# Swapping side chains on a nanobody against a rhodanese-like protein

The binder covers a mostly helical surface, with adjoining loops, on a rhodanese-like protein from Cyanobacterium. The patch mixes aromatic and aliphatic side chains with polar and charged ones.

Target sequence: MNFNSINVQELAQILAEENQAIQLIDVREEMEAQIASIPQFKLLPLSKYEQWANKIKEEFNPELETIVICHHGIRSANMCQWLVAQGFKNVKNVVGGIDAYSIYVDNTINRY

Starting nanobody (VHH): EVQLVESGGGLVQAGGSLRLSCVASGITIRDRVMAWYRQPPGNERDWVATIDDDGTYYADSVKGRFTVSRDNAKNTLYLQMNSLEPEDTATYYCWDFQSQIWGQGTLVTVSS

Backbone model:
Amino acid sequence: MNFNSINVQELAQILAEENQAIQLIDVREEMEAQIASIPQFKLLPLSKYEQWANKIKEEFNPELETIVICHHGIRSANMCQWLVAQGFKNVKNVVGGIDAYSIYVDNTINRY
Amino acid sequence: EVQLVESGGGLVQAGGSLRLSCVASGITIRDRVMAWYRQPPGNERDWVATIDDDGTYYADSVKGRFTVSRDNAKNTLYLQMNSLEPEDTATYYCWDFQSQIWGQGTLVTVSS
């Protein structure tokens, strides 16, 4: 079972549609989110895995489209793989992460 | 089969240093999100540090004192711990996010 990838231009289109059925997860740490964030994403720091993992299907619906972001796409790709293993049916990784989003979509977002 | 084996723990006086090692087998640690956690006696497991291809991330309590690194040729993850404090006393665990495998842990005791 696999996940798919989207680029930051595709992400921007999805965000502009404001479809509340799409689940948006950011796996960066809290200190990173203080520097730069995309408000529509729910922060779920990987470091707090033990706090959120057993509740993942209570908070998120495995049948709904789920998009995962991190800084450059590495941590989020790993999260995507984990979500598929949890039974999530439509999981997508943002290639290049929030850094690429800052460069190509919204330059008001700080880089770090 | 994925296995993570920690070593390098021991008794050390406050202000001292230790380097922990985590030798991985069954996976190649390159491209993976890997972490160190610790469990102080009688407490929950706390995140210490994370490493991926793009960077390293630290808990506030260890930032500036601990350094996570890896040697891909030896398939080994390291945690350099400097300026140790009694509060750093814990069993330290290596963790691979993708496989969800924990090591068996190595005990670090910091005496004053």
């Amino acid at each position: 079972m696999n996940f798919n990838s989207i680029n930051v231009q595709e992400l921007a289109q999805i965000l502009a549609e404001e479809n509340q059925a799409i689940q948006l997860i950011d796996v960066r740490e809290e200190m990173e989110a203080q520097i730069a964030s995309i408000p529509q994403f729910k922060l779920l720091p990987l470091s707090k895995y033990e706090q959120w993992a057993n509740k993942i299907k209570e908070e998120f619906n495995p049948e709904l489209e789920t998009i995962v972001i991190c800084h450059h796409g590495i941590r989020s790709a790993n999260m995507c793989q984990w979500l598929v293993a949890q039974g999530f049916k439509n999981v997508k990784n943002v290639v290049g992460g929030i850094d690429a989003y800052s460069i190509y979509v919204d330059n008001t977002i700080n880089r770090y | 089969e994925v296995q993570l084996v920690e070593s390098g723990g021991g008794l050390v006086q406050a202000g001292g240093s230790l380097r922990l090692s985590c030798v991985a087998s069954g996976i190649t640690i390159r491209d993976r999100v890997m972490a160190w956690y610790r469990q102080p006696p009688g407490n929950e497991r706390d995140w210490v540090a994370t490493i991926d291809d793009d960077g390293t991330y630290y808990a506030d309590s260890v930032k500036g004192r601990f350094t996570v690194s890896r040697d891909n040729a030896k398939n080994t993850l390291y945690l350099q711990m400097n300026s140790l404090e009694p509060e750093d006393t814990a069993t330290y665990y290596c963790w691979d996010f993708q496989s969800q495998i924990w090591g068996q842990g190595t005990l670090v005791t910091v005496s004053s």

Numbering is sequential along each chain and follows no antibody scheme. All structures and binding effects are computed rather than measured, and may be mistaken.

## 1. Phe97→Lys

In the binder's CDR3, Phe97 rests against target Leu46, Tyr49, Asn78, Met79 and Trp82. Predicted binding for the lysine candidate is far weaker than for the starting design, which remains the baseline. No reliable bound arrangement emerges, probably because a charged amine suits this largely nonpolar patch poorly.

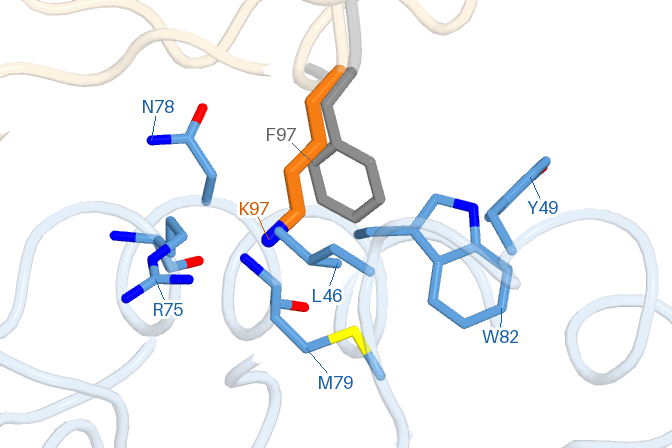
Phe97→Lys overlaid on the earlier pose, with the old side chain gray, the new one orange, and target residues including Tyr49, Met79 and Trp82 blue. Only one of the repeated predictions is pictured each time, with dashes for its possible hydrogen bonds; the text goes by what most predictions agree on, which may be fewer bonds.

## 2. Tyr57→Asp

Binder Tyr57, in CDR2, touches target Glu32 and Arg75 and hydrogen-bonds to the arginine. Built from the baseline, the aspartate candidate is modelled as a much weaker binder. Its placement is uncertain, but losing the ring and adding negative charge near target glutamates could both contribute.

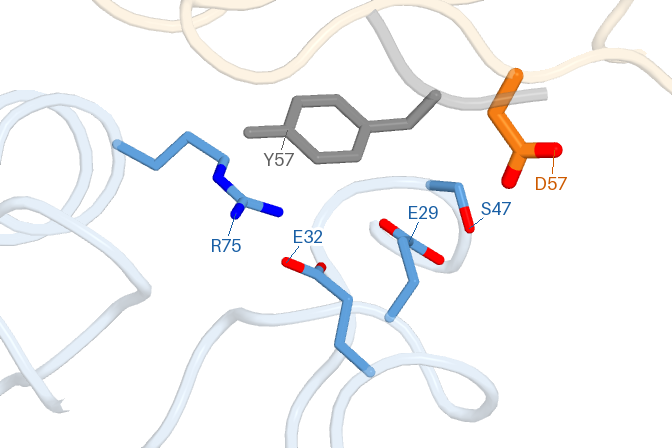
Tyr57→Asp with target Glu29, Glu32, Ser47 and Arg75.

## 3. Gln100→Glu

Gln100 of the binder's CDR3 lies against target Tyr49 and hydrogen-bonds to it. With glutamate here, the target is expected to be held more tightly, and the swap enters the baseline. Glu100 packs and hydrogen-bonds with both Tyr49 and Trp82. A carboxylate can accept bonds from the tyrosine hydroxyl and the indole NH together, which may explain the gain.

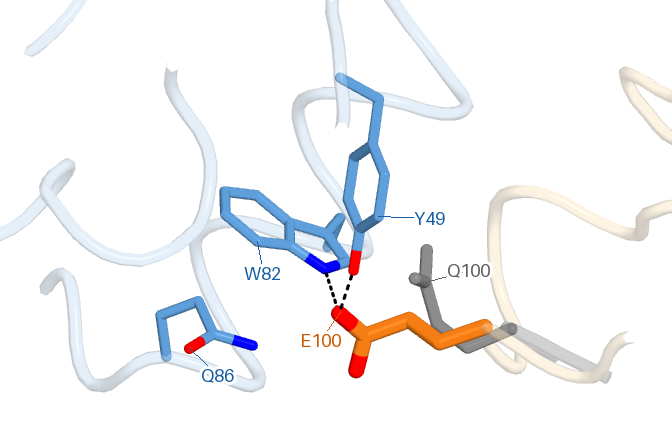
Gln100→Glu with target Tyr49, Trp82 and Gln86.

## 4. Trp95→Ala

Also in CDR3, Trp95 leans on target Tyr49. The alanine swap is predicted to strongly disfavor complex formation. The candidate has no dependable pose, and a methyl group presumably cannot fill the space the indole leaves.

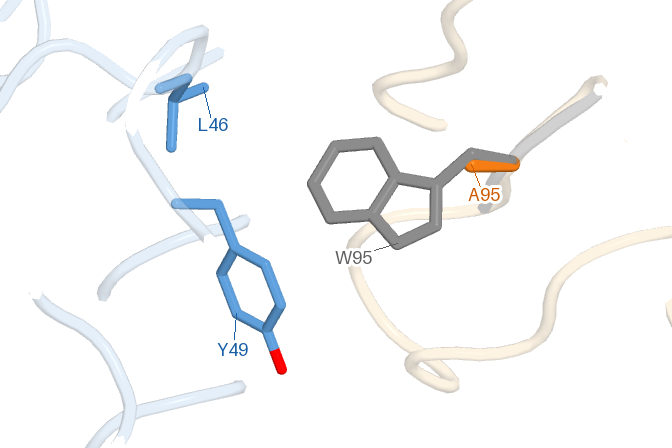
Trp95→Ala overlaid on the earlier pose, with target Leu46 and Tyr49.

## 5. Gln98→Ala

Binder Gln98, in CDR3, touches target Gln81 and shares a hydrogen bond with it. Computed binding with alanine is far stronger than for the baseline, so Ala98 is carried forward alongside Glu100.

Ala98 gives up the bond and nestles against target Asn78 and Gln81. Elsewhere, binder Asp31 reaches target Ile74, and binder Arg32 bonds to Gln81. In the framework, Tyr37 moves its hydrogen bond from the target's Ser47 backbone to Glu50, Arg45 loses its salt bridge to Glu50, and Trp47 leaves target Glu29. The smaller side chain may let the whole nanobody settle differently.

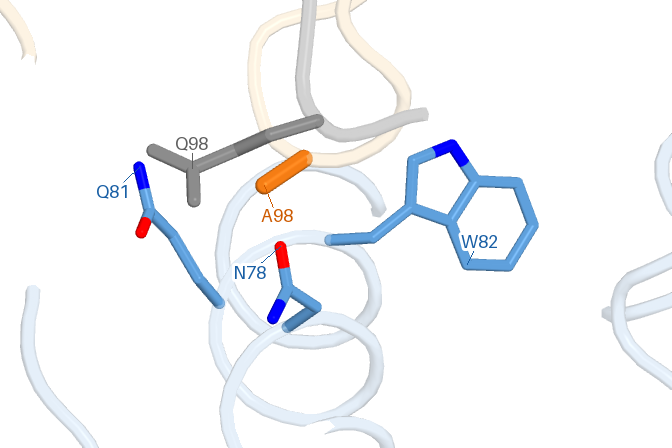
Gln98→Ala with target Asn78, Gln81 and Trp82.

## 6. Trp95→Ile

This swap puts a branched aliphatic group where binder Trp95 meets target Tyr49. The resulting candidate is predicted to be a far weaker binder than the baseline and cannot be placed with confidence. Together with the alanine result, this suggests that the site needs the indole's size or flat face as well as nonpolar character.

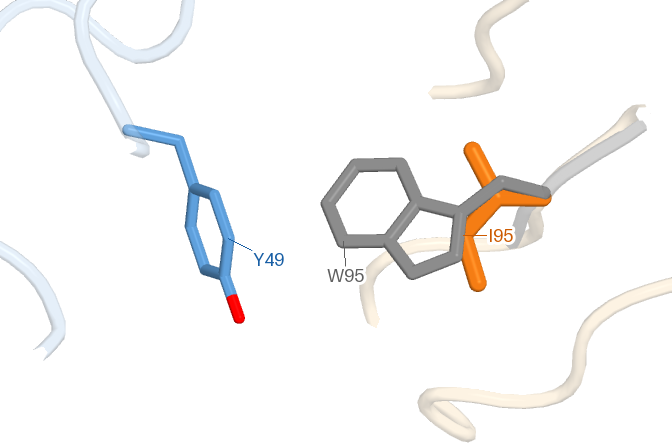
Trp95→Ile overlaid on the earlier pose, with target Tyr49.

## 7. Tyr57→His

In the current baseline, binder Tyr57 lies against target Glu29. Should histidine replace it, the target is expected to be held about as tightly, and tyrosine stays. His57 touches Glu29 and also target Ser47. Another largely neutral ring seems acceptable where aspartate, tried on the starting design, does not.

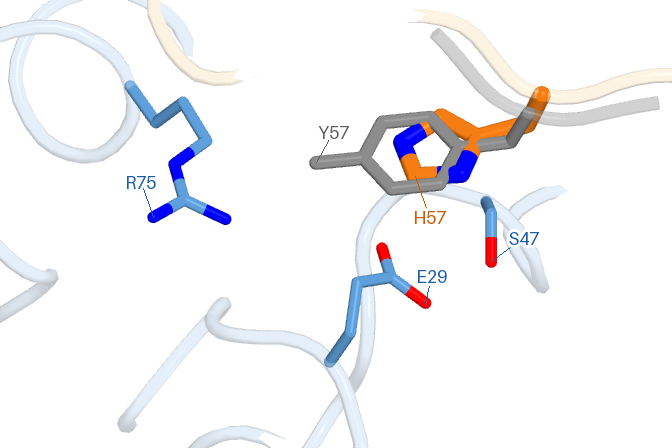
Tyr57→His with target Glu29, Ser47 and Arg75.

## 8. Phe97→Leu

Binder Phe97 now touches target Trp52 as well as its original partners. Leucine is predicted to heavily disfavor complex formation, and no trustworthy pose results. Because leucine is nonpolar and uncharged, the likely problem is the missing bulk and shape of the ring.

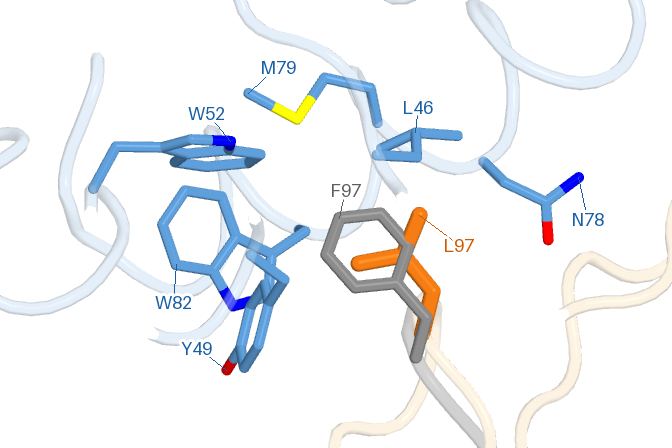
Phe97→Leu with target Leu46, Tyr49, Trp52, Asn78, Met79 and Trp82.

## 9. Phe97→Pro

Proline replaces the same binder ring amid target Tyr49, Trp52 and Trp82. Modelled binding falls far below the baseline, and the bound geometry is unresolved. Like lysine and leucine, proline lacks an aromatic face, and it may also distort the CDR3 backbone.

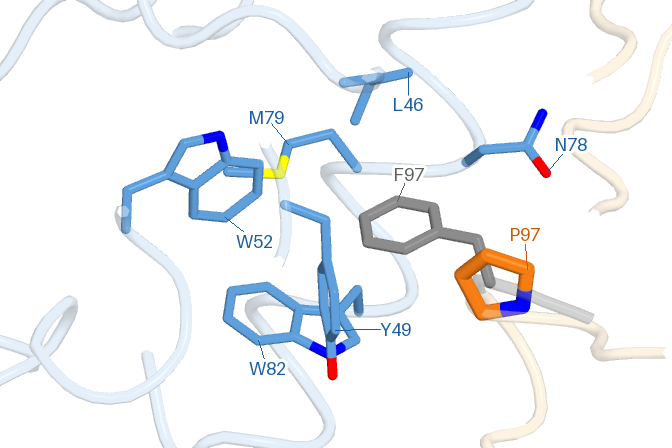
Phe97→Pro overlaid on the earlier pose, with target residues including Tyr49, Trp52 and Trp82.

## 10. Asp31→Asn

In CDR1, binder Asp31 touches target Ile74 while its backbone hydrogen-bonds to target Asn78. The asparagine candidate is computed to be much the weaker binder.

Asn31 keeps the backbone bond but leaves Ile74. Binder Arg32, Tyr37 and Asp53 lose their polar links to target Gln81, Glu50 and Arg75, respectively. New contacts from binder Trp47, Asp54 and Tyr57 apparently do not compensate.

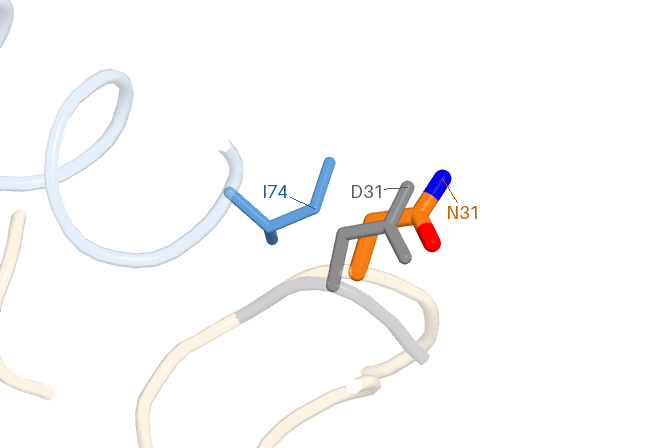
Asp31→Asn with target Ile74.

## 11. Asp52→Ser

Binder Asp52, in CDR2, sits against target Arg75 in a salt bridge. With serine, the predicted hold on the target is far weaker. Ser52 only grazes Arg75, and binder Asp31, Arg32 and Tyr37 lose their links to target Ile74, Gln81 and Glu50. The missing charge pair is a plausible cause.

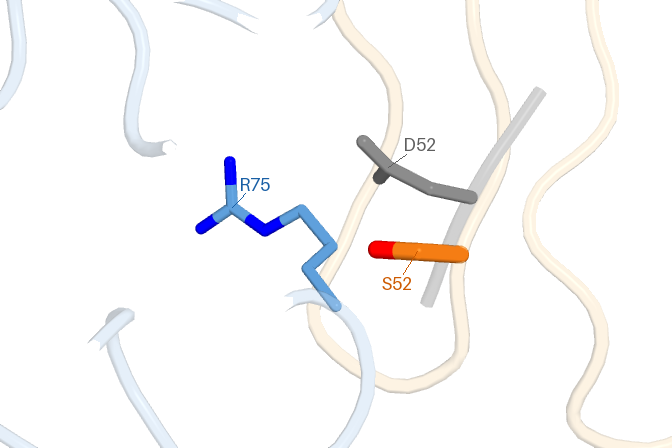
Asp52→Ser with target Arg75.

## 12. Asp52→Glu

This swap lengthens the same binder acid facing target Arg75. It is predicted to leave complex formation about unchanged, so Asp52 stays. Glu52 keeps the salt bridge and also touches target Ile74. The links lost elsewhere with serine are lost here too, which points to the charge pair as the important difference, although a regained bridge from binder Arg45 to target Glu50 may help.

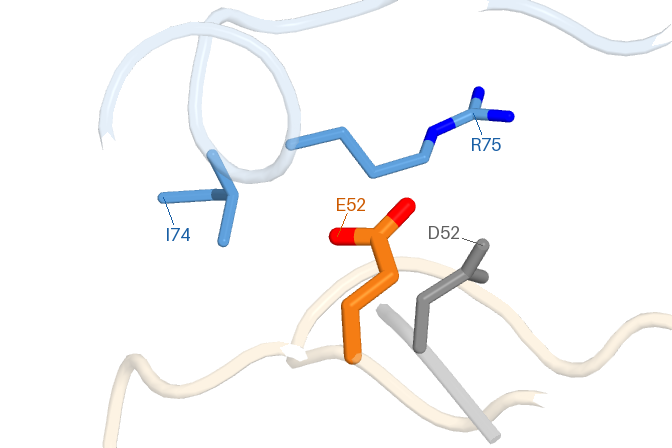
Asp52→Glu with target Ile74 and Arg75.

## 13. Glu100→Tyr

Binder Glu100 hydrogen-bonds to target Tyr49 and Trp82 and rests on the latter. Predicted binding with tyrosine is far below the baseline. Tyr100 touches Tyr49 but makes neither bond, and binder Arg32 loses its bond to target Gln81. From this position, the target's aromatics seem better served by a hydrogen-bond acceptor than by another ring.

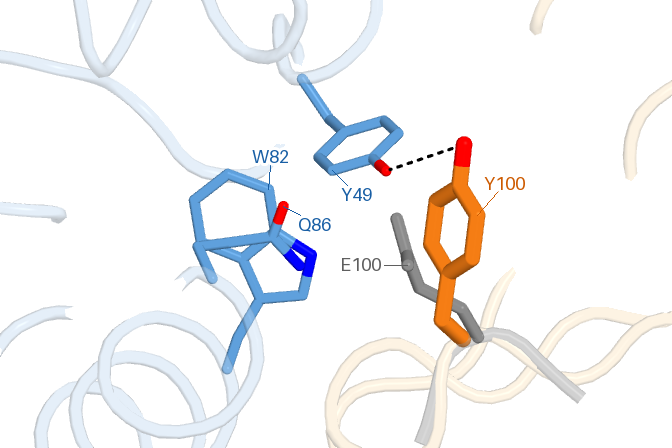
Glu100→Tyr with target Tyr49, Trp82 and Gln86.

## 14. Asp54→Glu

Binder Asp54, in CDR2, hydrogen-bonds to target His71 and forms a salt bridge with Arg75, touching both while close to the like-charged Glu32. The glutamate candidate is modelled as the stronger binder and becomes the baseline.

Glu54 keeps the hydrogen bond and packing, remains near Glu32 and loses the salt bridge. Binder Tyr57 gains contact with target Ser47, while binder Asp52 comes near the like charge of target Glu29. These contacts do not readily explain the gain.

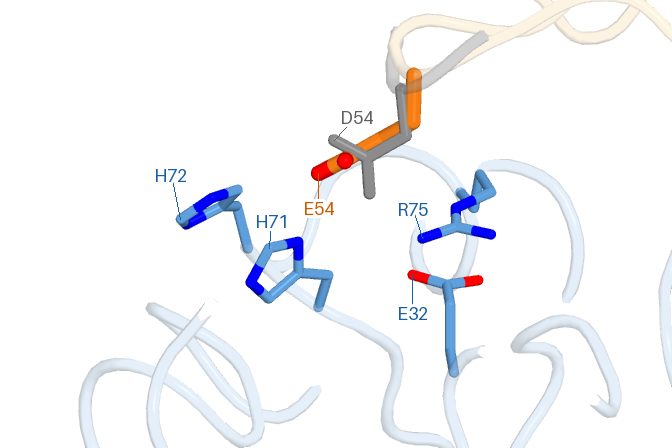
Asp54→Glu with target Glu32, His71, His72 and Arg75.

## 15. Asp31→Tyr

Binder Asp31 still touches target Ile74 and bonds through its backbone to Asn78. Should tyrosine replace it, the target is expected to be held about equally well, and aspartate stays. Tyr31 preserves both contacts, so charge looks dispensable here. Keeping Ile74 may distinguish tyrosine from asparagine, though Asp52→Glu loses that contact from position 31 at no net predicted cost.

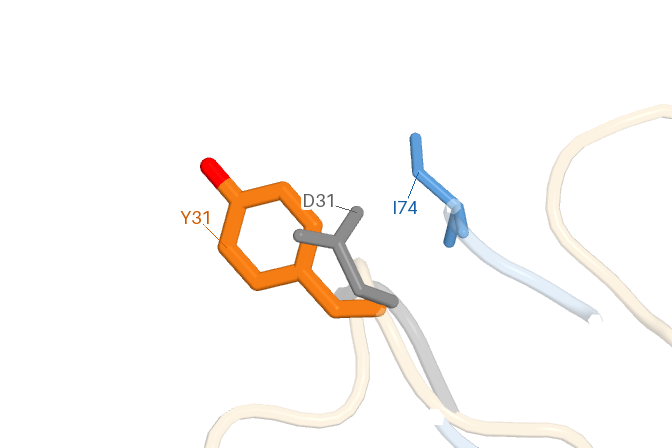
Asp31→Tyr with target Ile74.

## 16. Asp53→Glu

Binder Asp53, in CDR2, touches target Ile74 and forms a salt bridge with Arg75. Glutamate is predicted to disfavor complex formation and is not kept. Glu53 still reaches Ile74, but both it and binder Asp52 now lack a bridge to Arg75. The extra methylene probably upsets the arrangement of acids around the arginine.

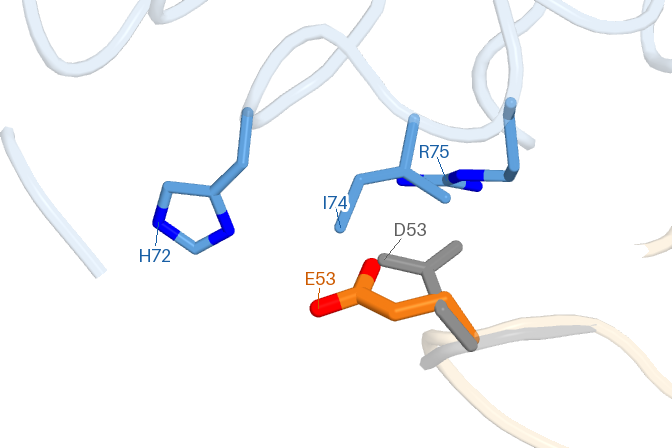
Asp53→Glu with target His72, Ile74 and Arg75.

## The resulting design

The best design carries Gln100→Glu, Gln98→Ala and Asp54→Glu. It is predicted to bind far better than the start, with a confidently modelled interface.

Final sequence: EVQLVESGGGLVQAGGSLRLSCVASGITIRDRVMAWYRQPPGNERDWVATIDDEGTYYADSVKGRFTVSRDNAKNTLYLQMNSLEPEDTATYYCWDFASEIWGQGTLVTVSS

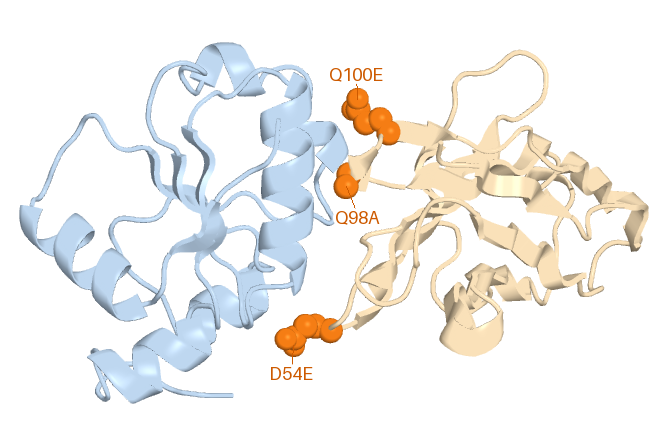
The final complex, with the target pale blue, the binder pale orange and the changed side chains as orange spheres.

## What this target wants from a binder

The predictions favor aromatic anchors in CDR3: Phe97 against the target's Leu46, Tyr49, Trp52, Met79 and Trp82 patch, and Trp95 against Tyr49. Beside them, they favor a small alanine at binder position 98 and a glutamate at 100 that bonds to both Tyr49 and Trp82.

Around target Arg75, they favor CDR2 acids whose length suits each position: aspartate or glutamate at 52, aspartate at 53 and glutamate at 54. There is some freedom at binder position 57, which accepts tyrosine or histidine, and at 31, which accepts aspartate or tyrosine against target Ile74.

The predictions argue against nonaromatic residues at binder positions 95 and 97, serine at 52, glutamate at 53, aspartate at 57, asparagine at 31 and tyrosine at 100.